# Design review: a nanobody against a DUF3006 domain-containing protein

The target is a DUF3006 domain-containing protein from Bacillota.

Target sequence: MAISERQAMVIDRIVDGVWAVLLSGDGQKQLTVPVEKLPAGSREGMWLQVRLEDGRLVEAELDLEKTEEVKARIQLKRARLLERMQRREGGT

Starting nanobody, the first template: QVQLVESGGGLVQAGGSLRLSCAASGFTTNNYGMAWYRQAPGKEREWVAAIHMINDFTKYADSVKGRFTISRDNAKNTVYLQMNSLKPEDTAVYYCYVLNGLEYWGQGTQVTVSA

Modelled complex:
Amino acid sequence: MAISERQAMVIDRIVDGVWAVLLSGDGQKQLTVPVEKLPAGSREGMWLQVRLEDGRLVEAELDLEKTEEVKARIQLKRARLLERMQRREGGT
Amino acid sequence: QVQLVESGGGLVQAGGSLRLSCAASGFTTNNYGMAWYRQAPGKEREWVAAIHMINDFTKYADSVKGRFTISRDNAKNTVYLQMNSLKPEDTAVYYCYVLNGLEYWGQGTQVTVSA
């Protein structure tokens, strides 16, 4: 029986322009797929909504909203670190 | 433990054929990519052909298109490279490669094509 599964995955890296390594949001699953099976414009760090059937990639769509959401969260975390560093340097 | 075992290299005259094999073991699923690379003396290692073990995907370097065919036998966890119409410039050590989150390389097998 075919097992169909939809989930969010991030493009962790692209190897030699041939392969993409995808990671699940919790980082516990990984999947290696051909780059040619990904949507046009796919780049490292972008999120995808993927559908798998028996482990095969049958659909992939860029999730630009999640990509920007995660990017913004990382930028906010960095800004908070910088603010804490500036408070320490600015004294007691 | 992951192992890649290559075979089928050798000496052949130009215009001849060879078939390389790479048997993979130690993987828990077939959901990974395999490829062949080659490296001639004094040159950078170059990608030759790629196949995904469960997706329908094959790809070839321009220099080997129409002459080389990559295939798989999932019952044996083995990938083949059929090399036809061989040329002296195909002379190299041929490496089996697996990408399954991590990279794995075979030991290499020598292919020598004499004029």

Every structure and binding effect below is a computed estimate, not a measurement, and would need experimental confirmation; residues are numbered sequentially along each chain.

## CDR2 and its neighboring loops

The first design carries four mutations: p.Gly33Asp in CDR1, p.Ile54Phe and p.Asn55Lys in CDR2, and p.Leu99Ile in CDR3. In the template, Gly33 grazes the target's Trp19 and Thr32, Ile54 packs against Arg56, and Asn55 brushes Val33, Pro34, Arg56 and Leu57. Leu99 sits against Val15, Trp19, Val21 and Thr32. Relative to the template, the quadruple mutant is predicted to bind worse, so the template stands. The model gives no dependable placement for the new side chains. One possible cost is a side chain at position 33, where glycine had none, but the four mutations cannot be separated.

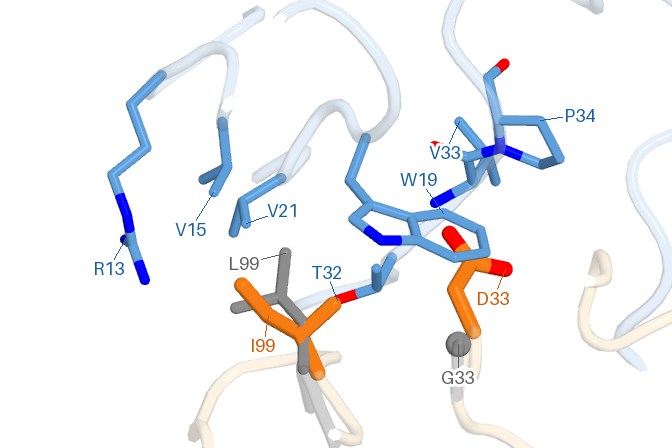
Close-up of p.Leu99Ile and p.Gly33Asp on the template's pose, near Val15, Trp19 and Thr32, with the old side chains gray, the new ones orange and the target's residues blue. The close-ups each come from a single predicted structure, whose polar contacts are dashed; the text counts only contacts that most of the models share.

The next design combines p.His52Leu and p.Ile54Leu in CDR2 with p.Leu99Asn and p.Glu103Met in CDR3. His52 lies against the target's Trp19 and Pro34, and its side chain hydrogen-bonds to the backbone of Thr32. Ile54 and Leu99 have the contacts already described, and Glu103 only skims Val15. With these four mutations, the binder is predicted to bind the target much less tightly, and the template is kept. No reliable new contacts can be read from the model. Leucine cannot replace the histidine's hydrogen bond, which may be part of the loss.

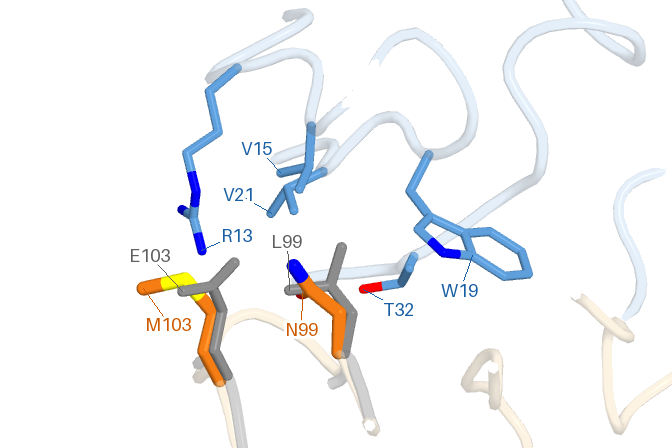
Close-up of p.Leu99Asn and p.Glu103Met on the template's pose, near Val15, Trp19, Val21 and Thr32.

A single mutation follows in CDR2: p.Asn55Asp. Asn55 makes only light contact with the target's Val33, Pro34, Arg56 and Leu57. In simulations of the complex, the Asp55 variant is predicted to bind about as favorably as the template, which stays unchanged. Asp55 now forms a salt bridge with the target's Lys37, opposite charges meeting. Its benefit may be offset by costs elsewhere, though the contacts do not show what they are.

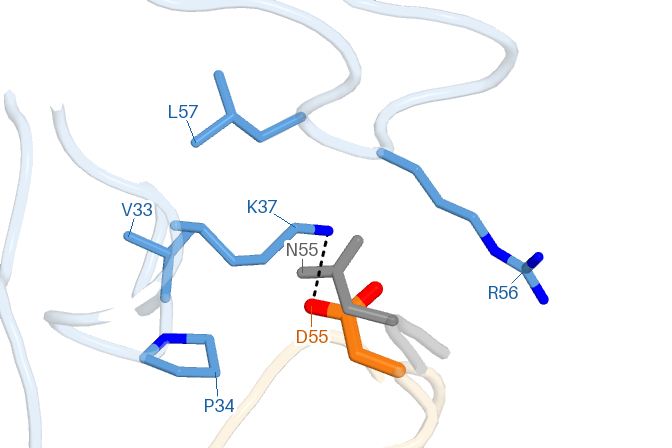
Close-up of p.Asn55Asp, near Val33, Pro34, Lys37, Arg56 and Leu57.

## The glycines of CDR1 and CDR3

This design joins p.Gly33Ser in CDR1, p.Asp56Gly and p.Phe57Pro in CDR2, and p.Gly101Leu in CDR3. Asp56 makes a backbone hydrogen bond to the target's Lys37, while Phe57 packs against Val18, Trp19, Pro34 and Glu36. The backbone of Gly101 hydrogen-bonds to Arg13 and Thr32, and Gly33 lightly touches Trp19 and Thr32. Relative to the template, this combination is predicted to bind far worse, and none of it is carried forward. The modelled interface is too uncertain to give new contacts. Proline lacks the aromatic ring that phenylalanine offers Trp19, a plausible contributor among four.

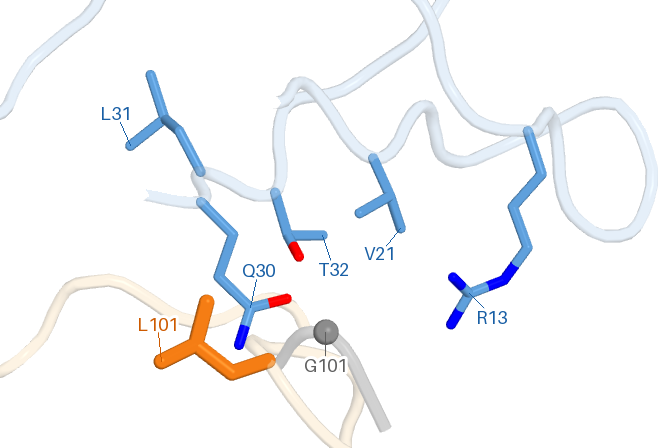
Close-up of p.Gly101Leu on the template's pose, near Arg13, Val21, Gln30, Leu31 and Thr32.

Position 33 is then changed alone: p.Gly33Glu. The template's glycine has only slight contact with the target's Trp19 and Thr32. With p.Gly33Glu, the binder is predicted to bind the target much less tightly, and Gly33 is retained. The model does not place the glutamate with confidence. Because this mutation stands alone, the predicted loss belongs to it; a large, charged side chain probably does not fit where glycine leaves space.

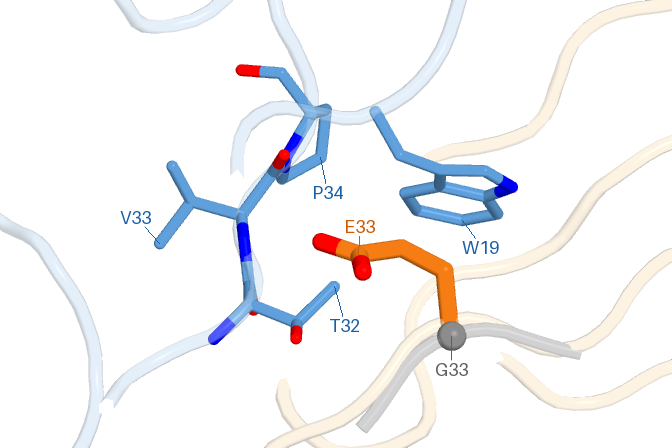
Close-up of p.Gly33Glu on the template's pose, near Trp19, Thr32, Val33 and Pro34.

## The Trp19 face

Three mutations come together here: p.Asn55Leu and p.Phe57Tyr in CDR2, and p.Leu99Gln in CDR3. Asn55 touches its target neighbors lightly, whereas Phe57 and Leu99 both pack against Trp19, with Phe57 also reaching Val18, Pro34 and Glu36, and Leu99 reaching Val15, Val21 and Thr32. In simulations of the complex, the triple mutant is predicted to bind more favorably than the template, and all three mutations enter the new template. Leu55 now packs against the target's Val33 and Arg56. Tyr57 keeps Trp19, Pro34 and Glu36 but gives up Val18; Gln99 keeps Trp19, Val21 and Thr32 but gives up Val15. The backbone of the binder's Asn100 gains a hydrogen bond to Gln30. Leucine's larger nonpolar surface may help at position 55, but no single mutation can be credited.

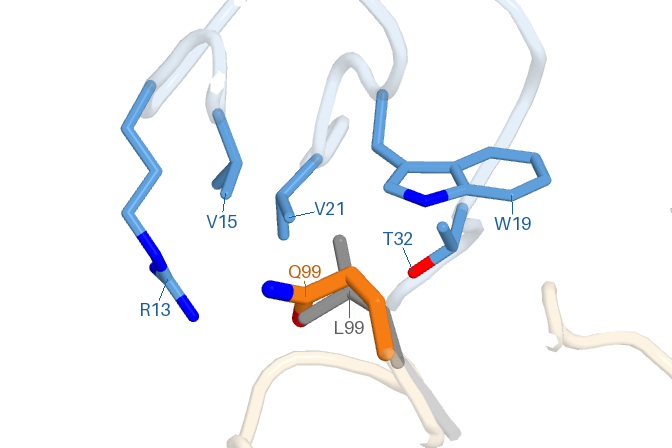
Close-up of p.Leu99Gln, near Arg13, Val15, Trp19, Val21 and Thr32.

From this template, the next design takes p.Gly33Asn in CDR1, p.Asp56Asn in CDR2, and p.Tyr97Phe and p.Asn100Tyr in CDR3. Gly33 and Tyr97 make faint contact with the target's Trp19, Gly33 also with Thr32 and Tyr97 also with Val15. Asp56 and Asn100 make backbone hydrogen bonds to Lys37 and Gln30, respectively. Relative to the template, this quadruple mutant is predicted to bind far worse, and the template is unchanged. Its contacts cannot be assigned reliably. Asparagine again puts a side chain where Gly33 has none, one possible problem among several.

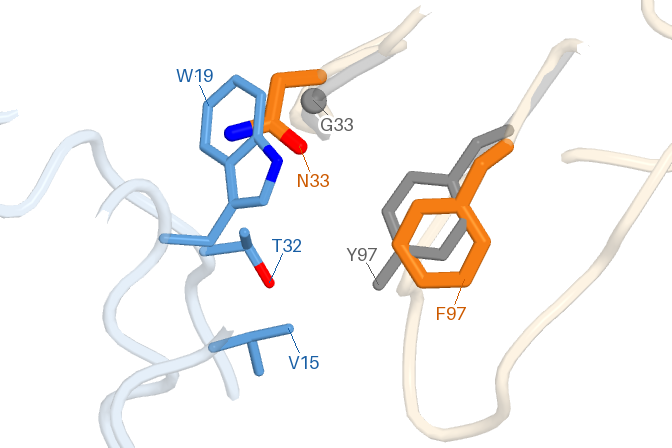
Close-up of p.Gly33Asn and p.Tyr97Phe on the template's pose, near Val15, Trp19 and Thr32.

Another four-mutation design has p.Ala50Trp, p.Ile51Thr and p.Tyr57Asn in CDR2, plus p.Tyr97Leu in CDR3. Ala50 packs against the target's Trp19, which Ile51 and Tyr97 merely brush; Tyr97 also brushes Val15. Tyr57 covers Trp19, Pro34 and Glu36. With this set, the binder is predicted to bind the target much less tightly, so the template remains. No trustworthy arrangement emerges for the new residues. Tryptophan is far larger than alanine and may not fit at position 50, though the design does not isolate that effect.

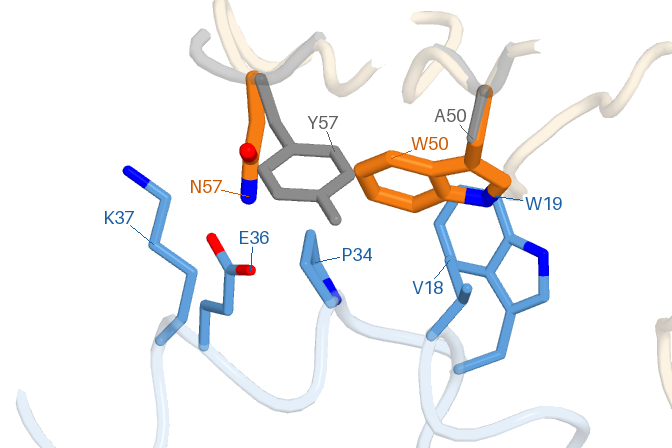
Close-up of p.Tyr57Asn and p.Ala50Trp on the template's pose, near Val18, Trp19, Pro34, Glu36 and Lys37.

## The CDR2 rim near Arg56 and Lys37

Here p.Leu55Gly in CDR2 is paired with p.Tyr97Gln and p.Asn100Val in CDR3. Leu55 packs against the target's Val33 and Arg56, Tyr97 lightly meets Val15 and Trp19, and Asn100 makes its backbone hydrogen bond to Gln30. In simulations of the complex, the triple mutant is predicted to bind far less favorably than the template, which is retained. The model leaves the new contacts unresolved. Glycine has no side chain to cover Val33 and Arg56, which may explain part of the loss.

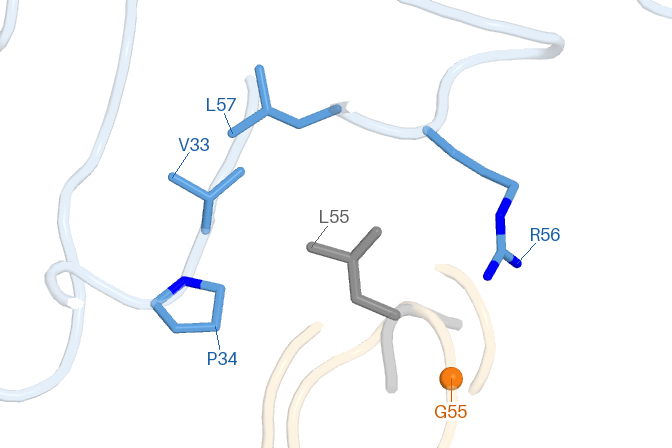
Close-up of p.Leu55Gly on the template's pose, near Val33, Pro34, Arg56 and Leu57.

The next design repeats p.Leu55Gly alongside p.Ala50Lys, also in CDR2, and p.Gln99Tyr in CDR3. Ala50 lies against the target's Trp19, Leu55 against Val33 and Arg56, and Gln99 against Trp19, Val21 and Thr32. Relative to the template, this design is predicted to bind far worse, and the template does not change. Again, the modelled pose is too unsure to supply contacts. Lysine's long, charged side chain may be a poor substitute for the small alanine beside Trp19, but the three effects remain mixed.

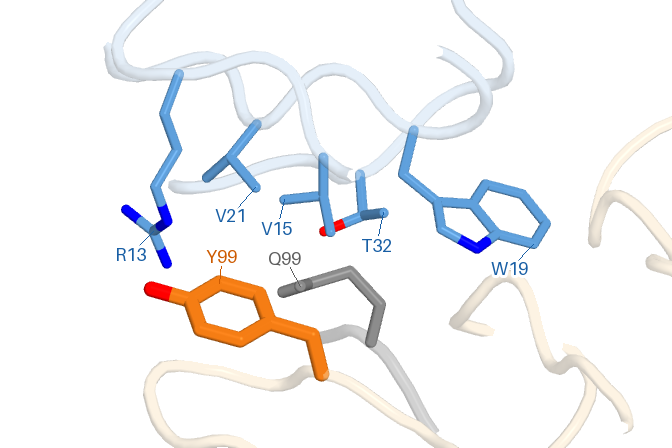
Close-up of p.Gln99Tyr on the template's pose, near Arg13, Val15, Trp19, Val21 and Thr32.

Four mutations follow: p.Ile54Leu, p.Leu55Ile and p.Tyr57Asn in CDR2, and p.Asn100Ser in CDR3. Ile54 both packs against the target's Arg56 and makes a backbone hydrogen bond to it. Leu55, Tyr57 and Asn100 have the contacts given above. With these mutations, the binder is predicted to bind the target much less tightly, and none is adopted. The new side chains have no well-supported positions. Asparagine cannot supply tyrosine's aromatic surface at position 57, a likely but unisolated cost.

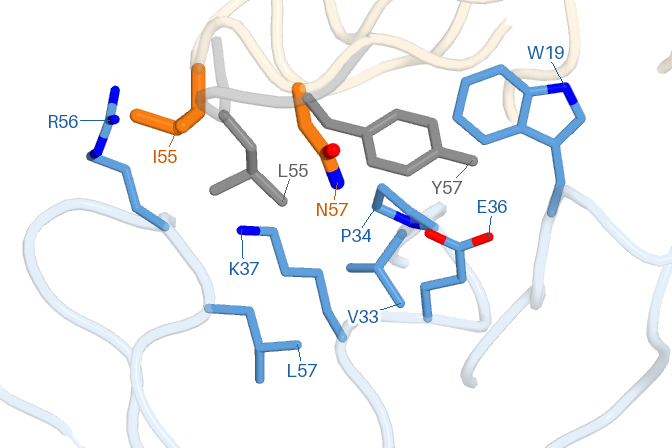
Close-up of p.Tyr57Asn and p.Leu55Ile on the template's pose, near Trp19, Val33, Pro34, Glu36 and Arg56.

One CDR2 position is now tested alone, with p.Asp56Arg. Asp56 makes a backbone hydrogen bond to the target's Lys37. In simulations of the complex, the Arg56 variant is predicted to bind far less favorably than the template, so Asp56 stays. No clear replacement contact can be identified. The loss is attributable to this mutation, and the likely reason is charge: arginine brings a second positive group toward Lys37.

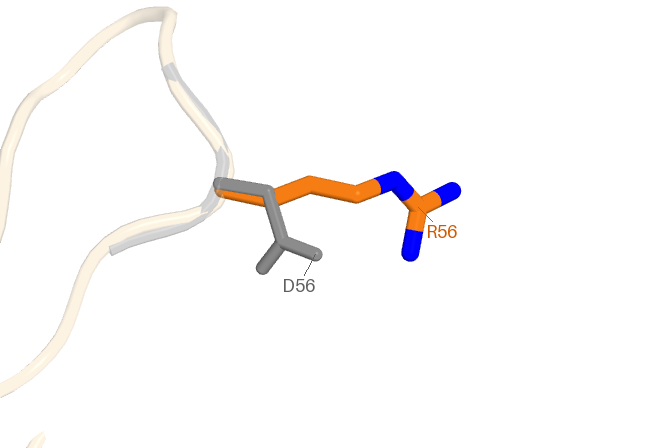
Close-up of p.Asp56Arg on the template's pose, with no target residue close enough to be drawn.

## From position 35 toward Glu36

The next mutation is p.Ala35Gly in CDR1, at a residue with no steady contact with the target. Relative to the template, p.Ala35Gly is predicted to bind better, and it becomes part of the new template. Gly35 still does not touch the target. Instead, the binder's Tyr97 now packs against and hydrogen-bonds to Trp19, while its Glu103 comes close to Asp16, an unfavorable pairing of like charges. Removing alanine's small side chain may let nearby parts of the binder adjust, but the contacts do not prove this.

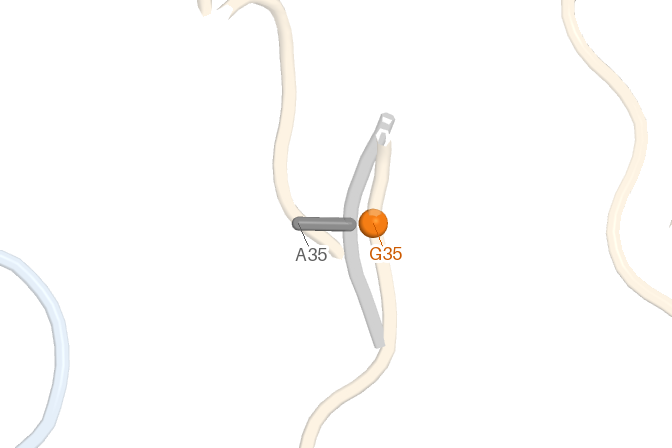
Close-up of p.Ala35Gly, with no target residue close enough to be drawn.

Building on Gly35, a design combines p.Gly33Phe in CDR1, p.Lys59Tyr in CDR2 and p.Tyr97Ile in CDR3. Gly33 remains only a light neighbor of the target's Trp19 and Thr32. Lys59 packs against Glu36 and forms a salt bridge with it, and Tyr97 has its newly gained Trp19 contacts. With this triple mutant, the binder is predicted to bind the target much less tightly, and the template stands. The modelled contacts are not dependable. Tyrosine lacks the positive charge that lets Lys59 pair with Glu36, one plausible source of the loss.

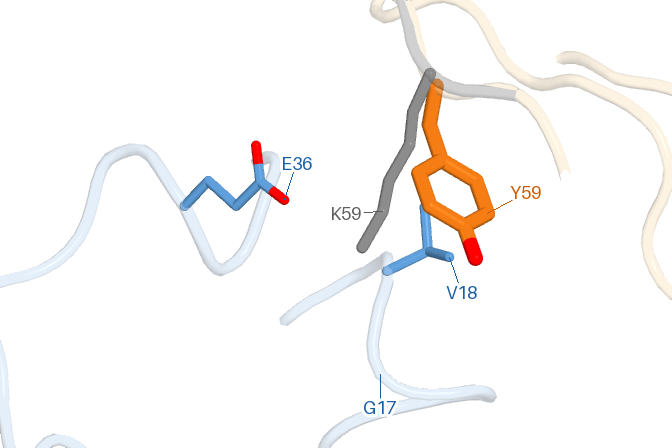
Close-up of p.Lys59Tyr on the template's pose, near Gly17, Val18 and Glu36.

The following design brings together p.Ala50Met and p.Tyr57Arg in CDR2 with p.Gly101Arg in CDR3. Ala50 packs against the target's Trp19, Tyr57 now against Pro34 and Glu36, and the backbone of Gly101 hydrogen-bonds to Arg13 and Thr32. In simulations of the complex, this variant is predicted to bind far less favorably than the template, which is kept. Its new interactions remain undefined. A bulky arginine may not be tolerated where Gly101 has no side chain, although the other two changes could contribute.

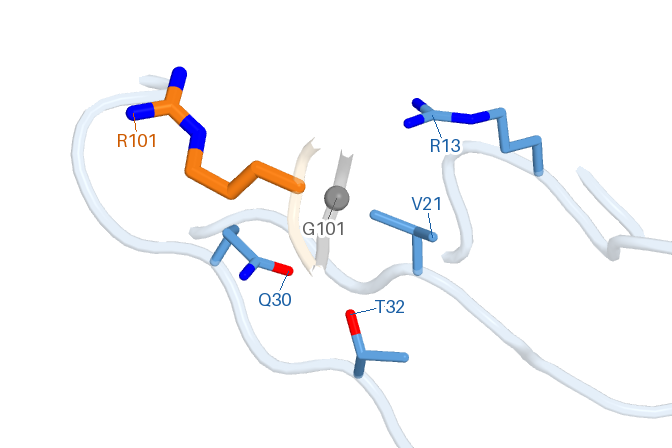
Close-up of p.Gly101Arg on the template's pose, near Arg13, Val21, Gln30 and Thr32.

Next come p.Tyr57Pro in CDR2 and p.Gln99Ser and p.Leu102Pro in CDR3. Tyr57 rests against the target's Pro34 and Glu36, Gln99 against Trp19 and Thr32, and Leu102 barely reaches Arg13. Relative to the template, the triple mutant is predicted to bind far worse, and no mutation is carried forward. The model cannot settle the altered interface. Serine is shorter than glutamine and may cover less of Trp19, but its share of the loss is unknown.

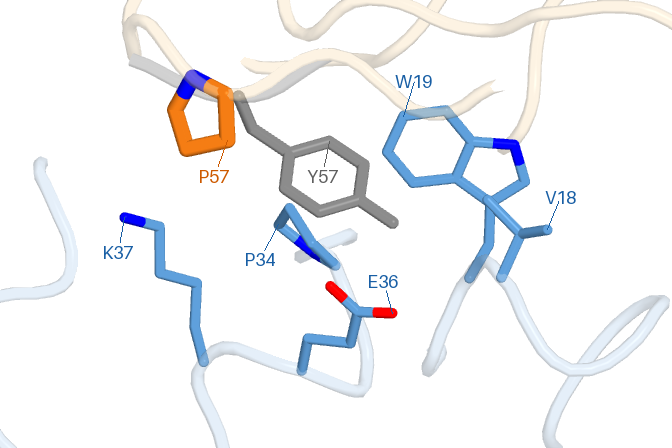
Close-up of p.Tyr57Pro on the template's pose, near Val18, Trp19, Pro34, Glu36 and Lys37.

## CDR3 along the target strands

Position 101 is next changed by itself, with p.Gly101Thr. The template's glycine uses its backbone to hydrogen-bond to the target's Arg13 and Thr32. With p.Gly101Thr, the binder is predicted to bind the target much less tightly, so the glycine remains. No secure contacts can be assigned to Thr101. Here the predicted loss can be tied to one mutation, and the added side chain probably disturbs a close backbone contact.

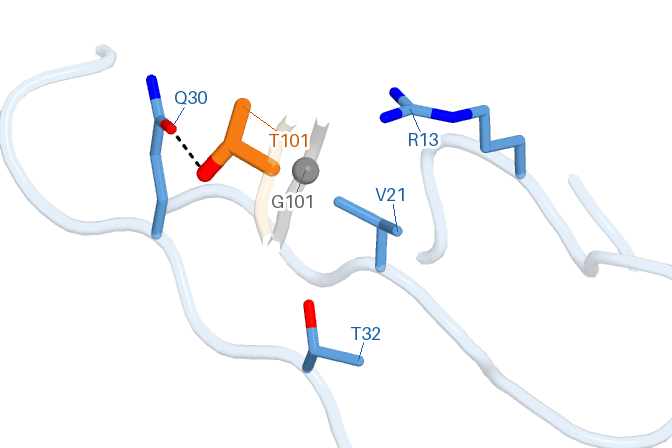
Close-up of p.Gly101Thr, near Arg13, Val21, Gln30 and Thr32.

Its neighbor is then changed alone, with p.Leu102Ser. Leu102 has only marginal contact with the target's Arg13. In simulations of the complex, the Ser102 variant is predicted to bind about as favorably as the template, and Leu102 is retained. Ser102 still has that marginal contact, while the binder's Gln99 no longer packs against Thr32. The small role of the side chain at position 102 may explain why the change matters little.

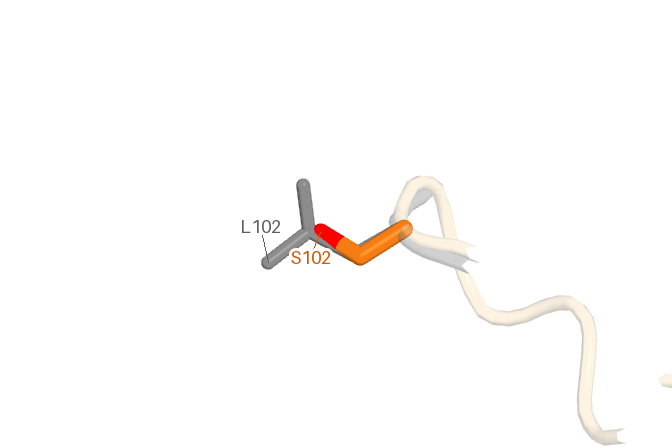
Close-up of p.Leu102Ser, with no target residue close enough to be drawn.

The next design contains p.Thr29Asp in CDR1, p.Ile54Leu in CDR2, and p.Tyr97Lys and p.Asn100Lys in CDR3. Thr29 has no steady target contact. Ile54 packs against and makes a backbone hydrogen bond to Arg56, Tyr97 packs against and hydrogen-bonds to Trp19, and Asn100 makes a backbone hydrogen bond to Gln30. Relative to the template, this quadruple mutant is predicted to bind better, and all four mutations are adopted. Asp29 still lacks a steady contact, and Leu54 preserves both interactions with Arg56. Lys97 exchanges the Trp19 contacts for a salt bridge with Asp16, and Glu103 no longer crowds that aspartate. Lys100 only brushes Gln30 and Thr32, but Gly101 gains a backbone hydrogen bond to Gln30. Leu55 also packs against Val33, and Gln99 against Val15. The opposite charges of Lys97 and Asp16 may help, though the gain cannot be assigned to one mutation.

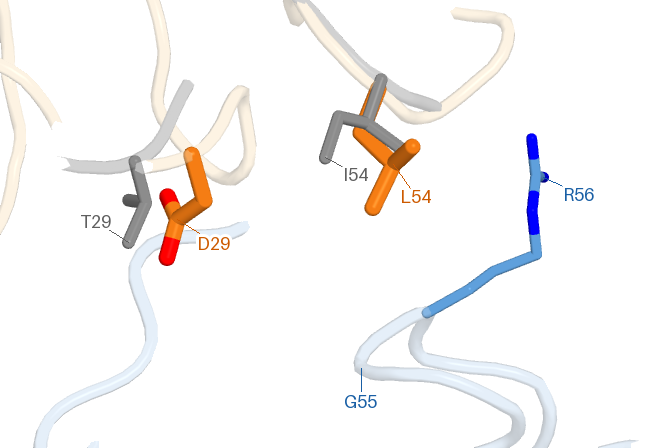
Close-up of p.Ile54Leu and p.Thr29Asp, near Gly55 and Arg56.

## What this target wants from a binder

The last template is the overall best and is predicted to bind far better than the starting nanobody.

Final sequence: QVQLVESGGGLVQAGGSLRLSCAASGFTDNNYGMGWYRQAPGKEREWVAAIHMLLDYTKYADSVKGRFTISRDNAKNTVYLQMNSLKPEDTAVYYCKVQKGLEYWGQGTQVTVSA

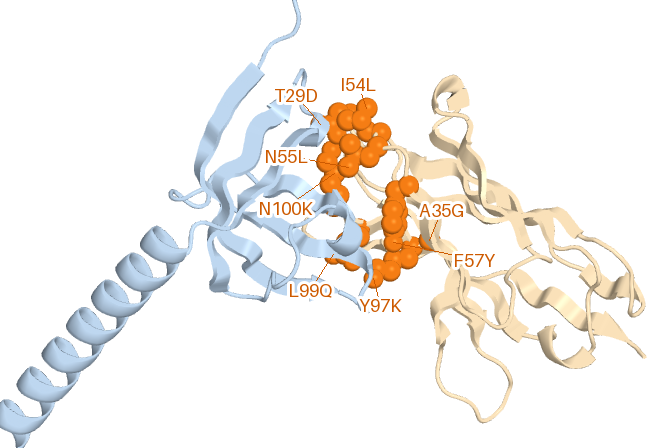
The whole final complex, with the target pale blue, the binder pale orange and the side chains that differ from the start shown as orange spheres.

The predictions favor a binder that covers the target's Trp19, Val33 and Pro34 while matching the charges around them. The clearest rules come from mutations tested alone. Keep glycine at positions 33 and 101, since Glu33 and Thr101 are each predicted to cost much binding. Keep aspartate at 56, near Lys37, and avoid arginine there. Glycine at 35 is favored over alanine despite touching nothing on the target.

Other preferences are less certain because the mutations came in groups. Position 57 seems to want an aromatic residue; asparagine, proline and arginine appear only in designs predicted to fare far worse. Alanine at 50 suits the space beside Trp19, while the larger tryptophan, lysine and methionine all occur in losing groups. Leucine at 55 packs against Val33 and Arg56, and glycine there looks unpromising. Leucine at 54 shows why groups need caution: it appears in both losing and winning designs.

For polar contacts, the predictions favor keeping His52 for the Thr32 backbone and Lys59 for Glu36, and placing lysine at 97 to meet Asp16. Glutamine at 99 is compatible with the best interface, but its separate value is unknown. Asn31, Tyr37 and Trp47 also contact the target and were never varied, so they are sensible to preserve. Position 102 appears more forgiving, at least toward serine.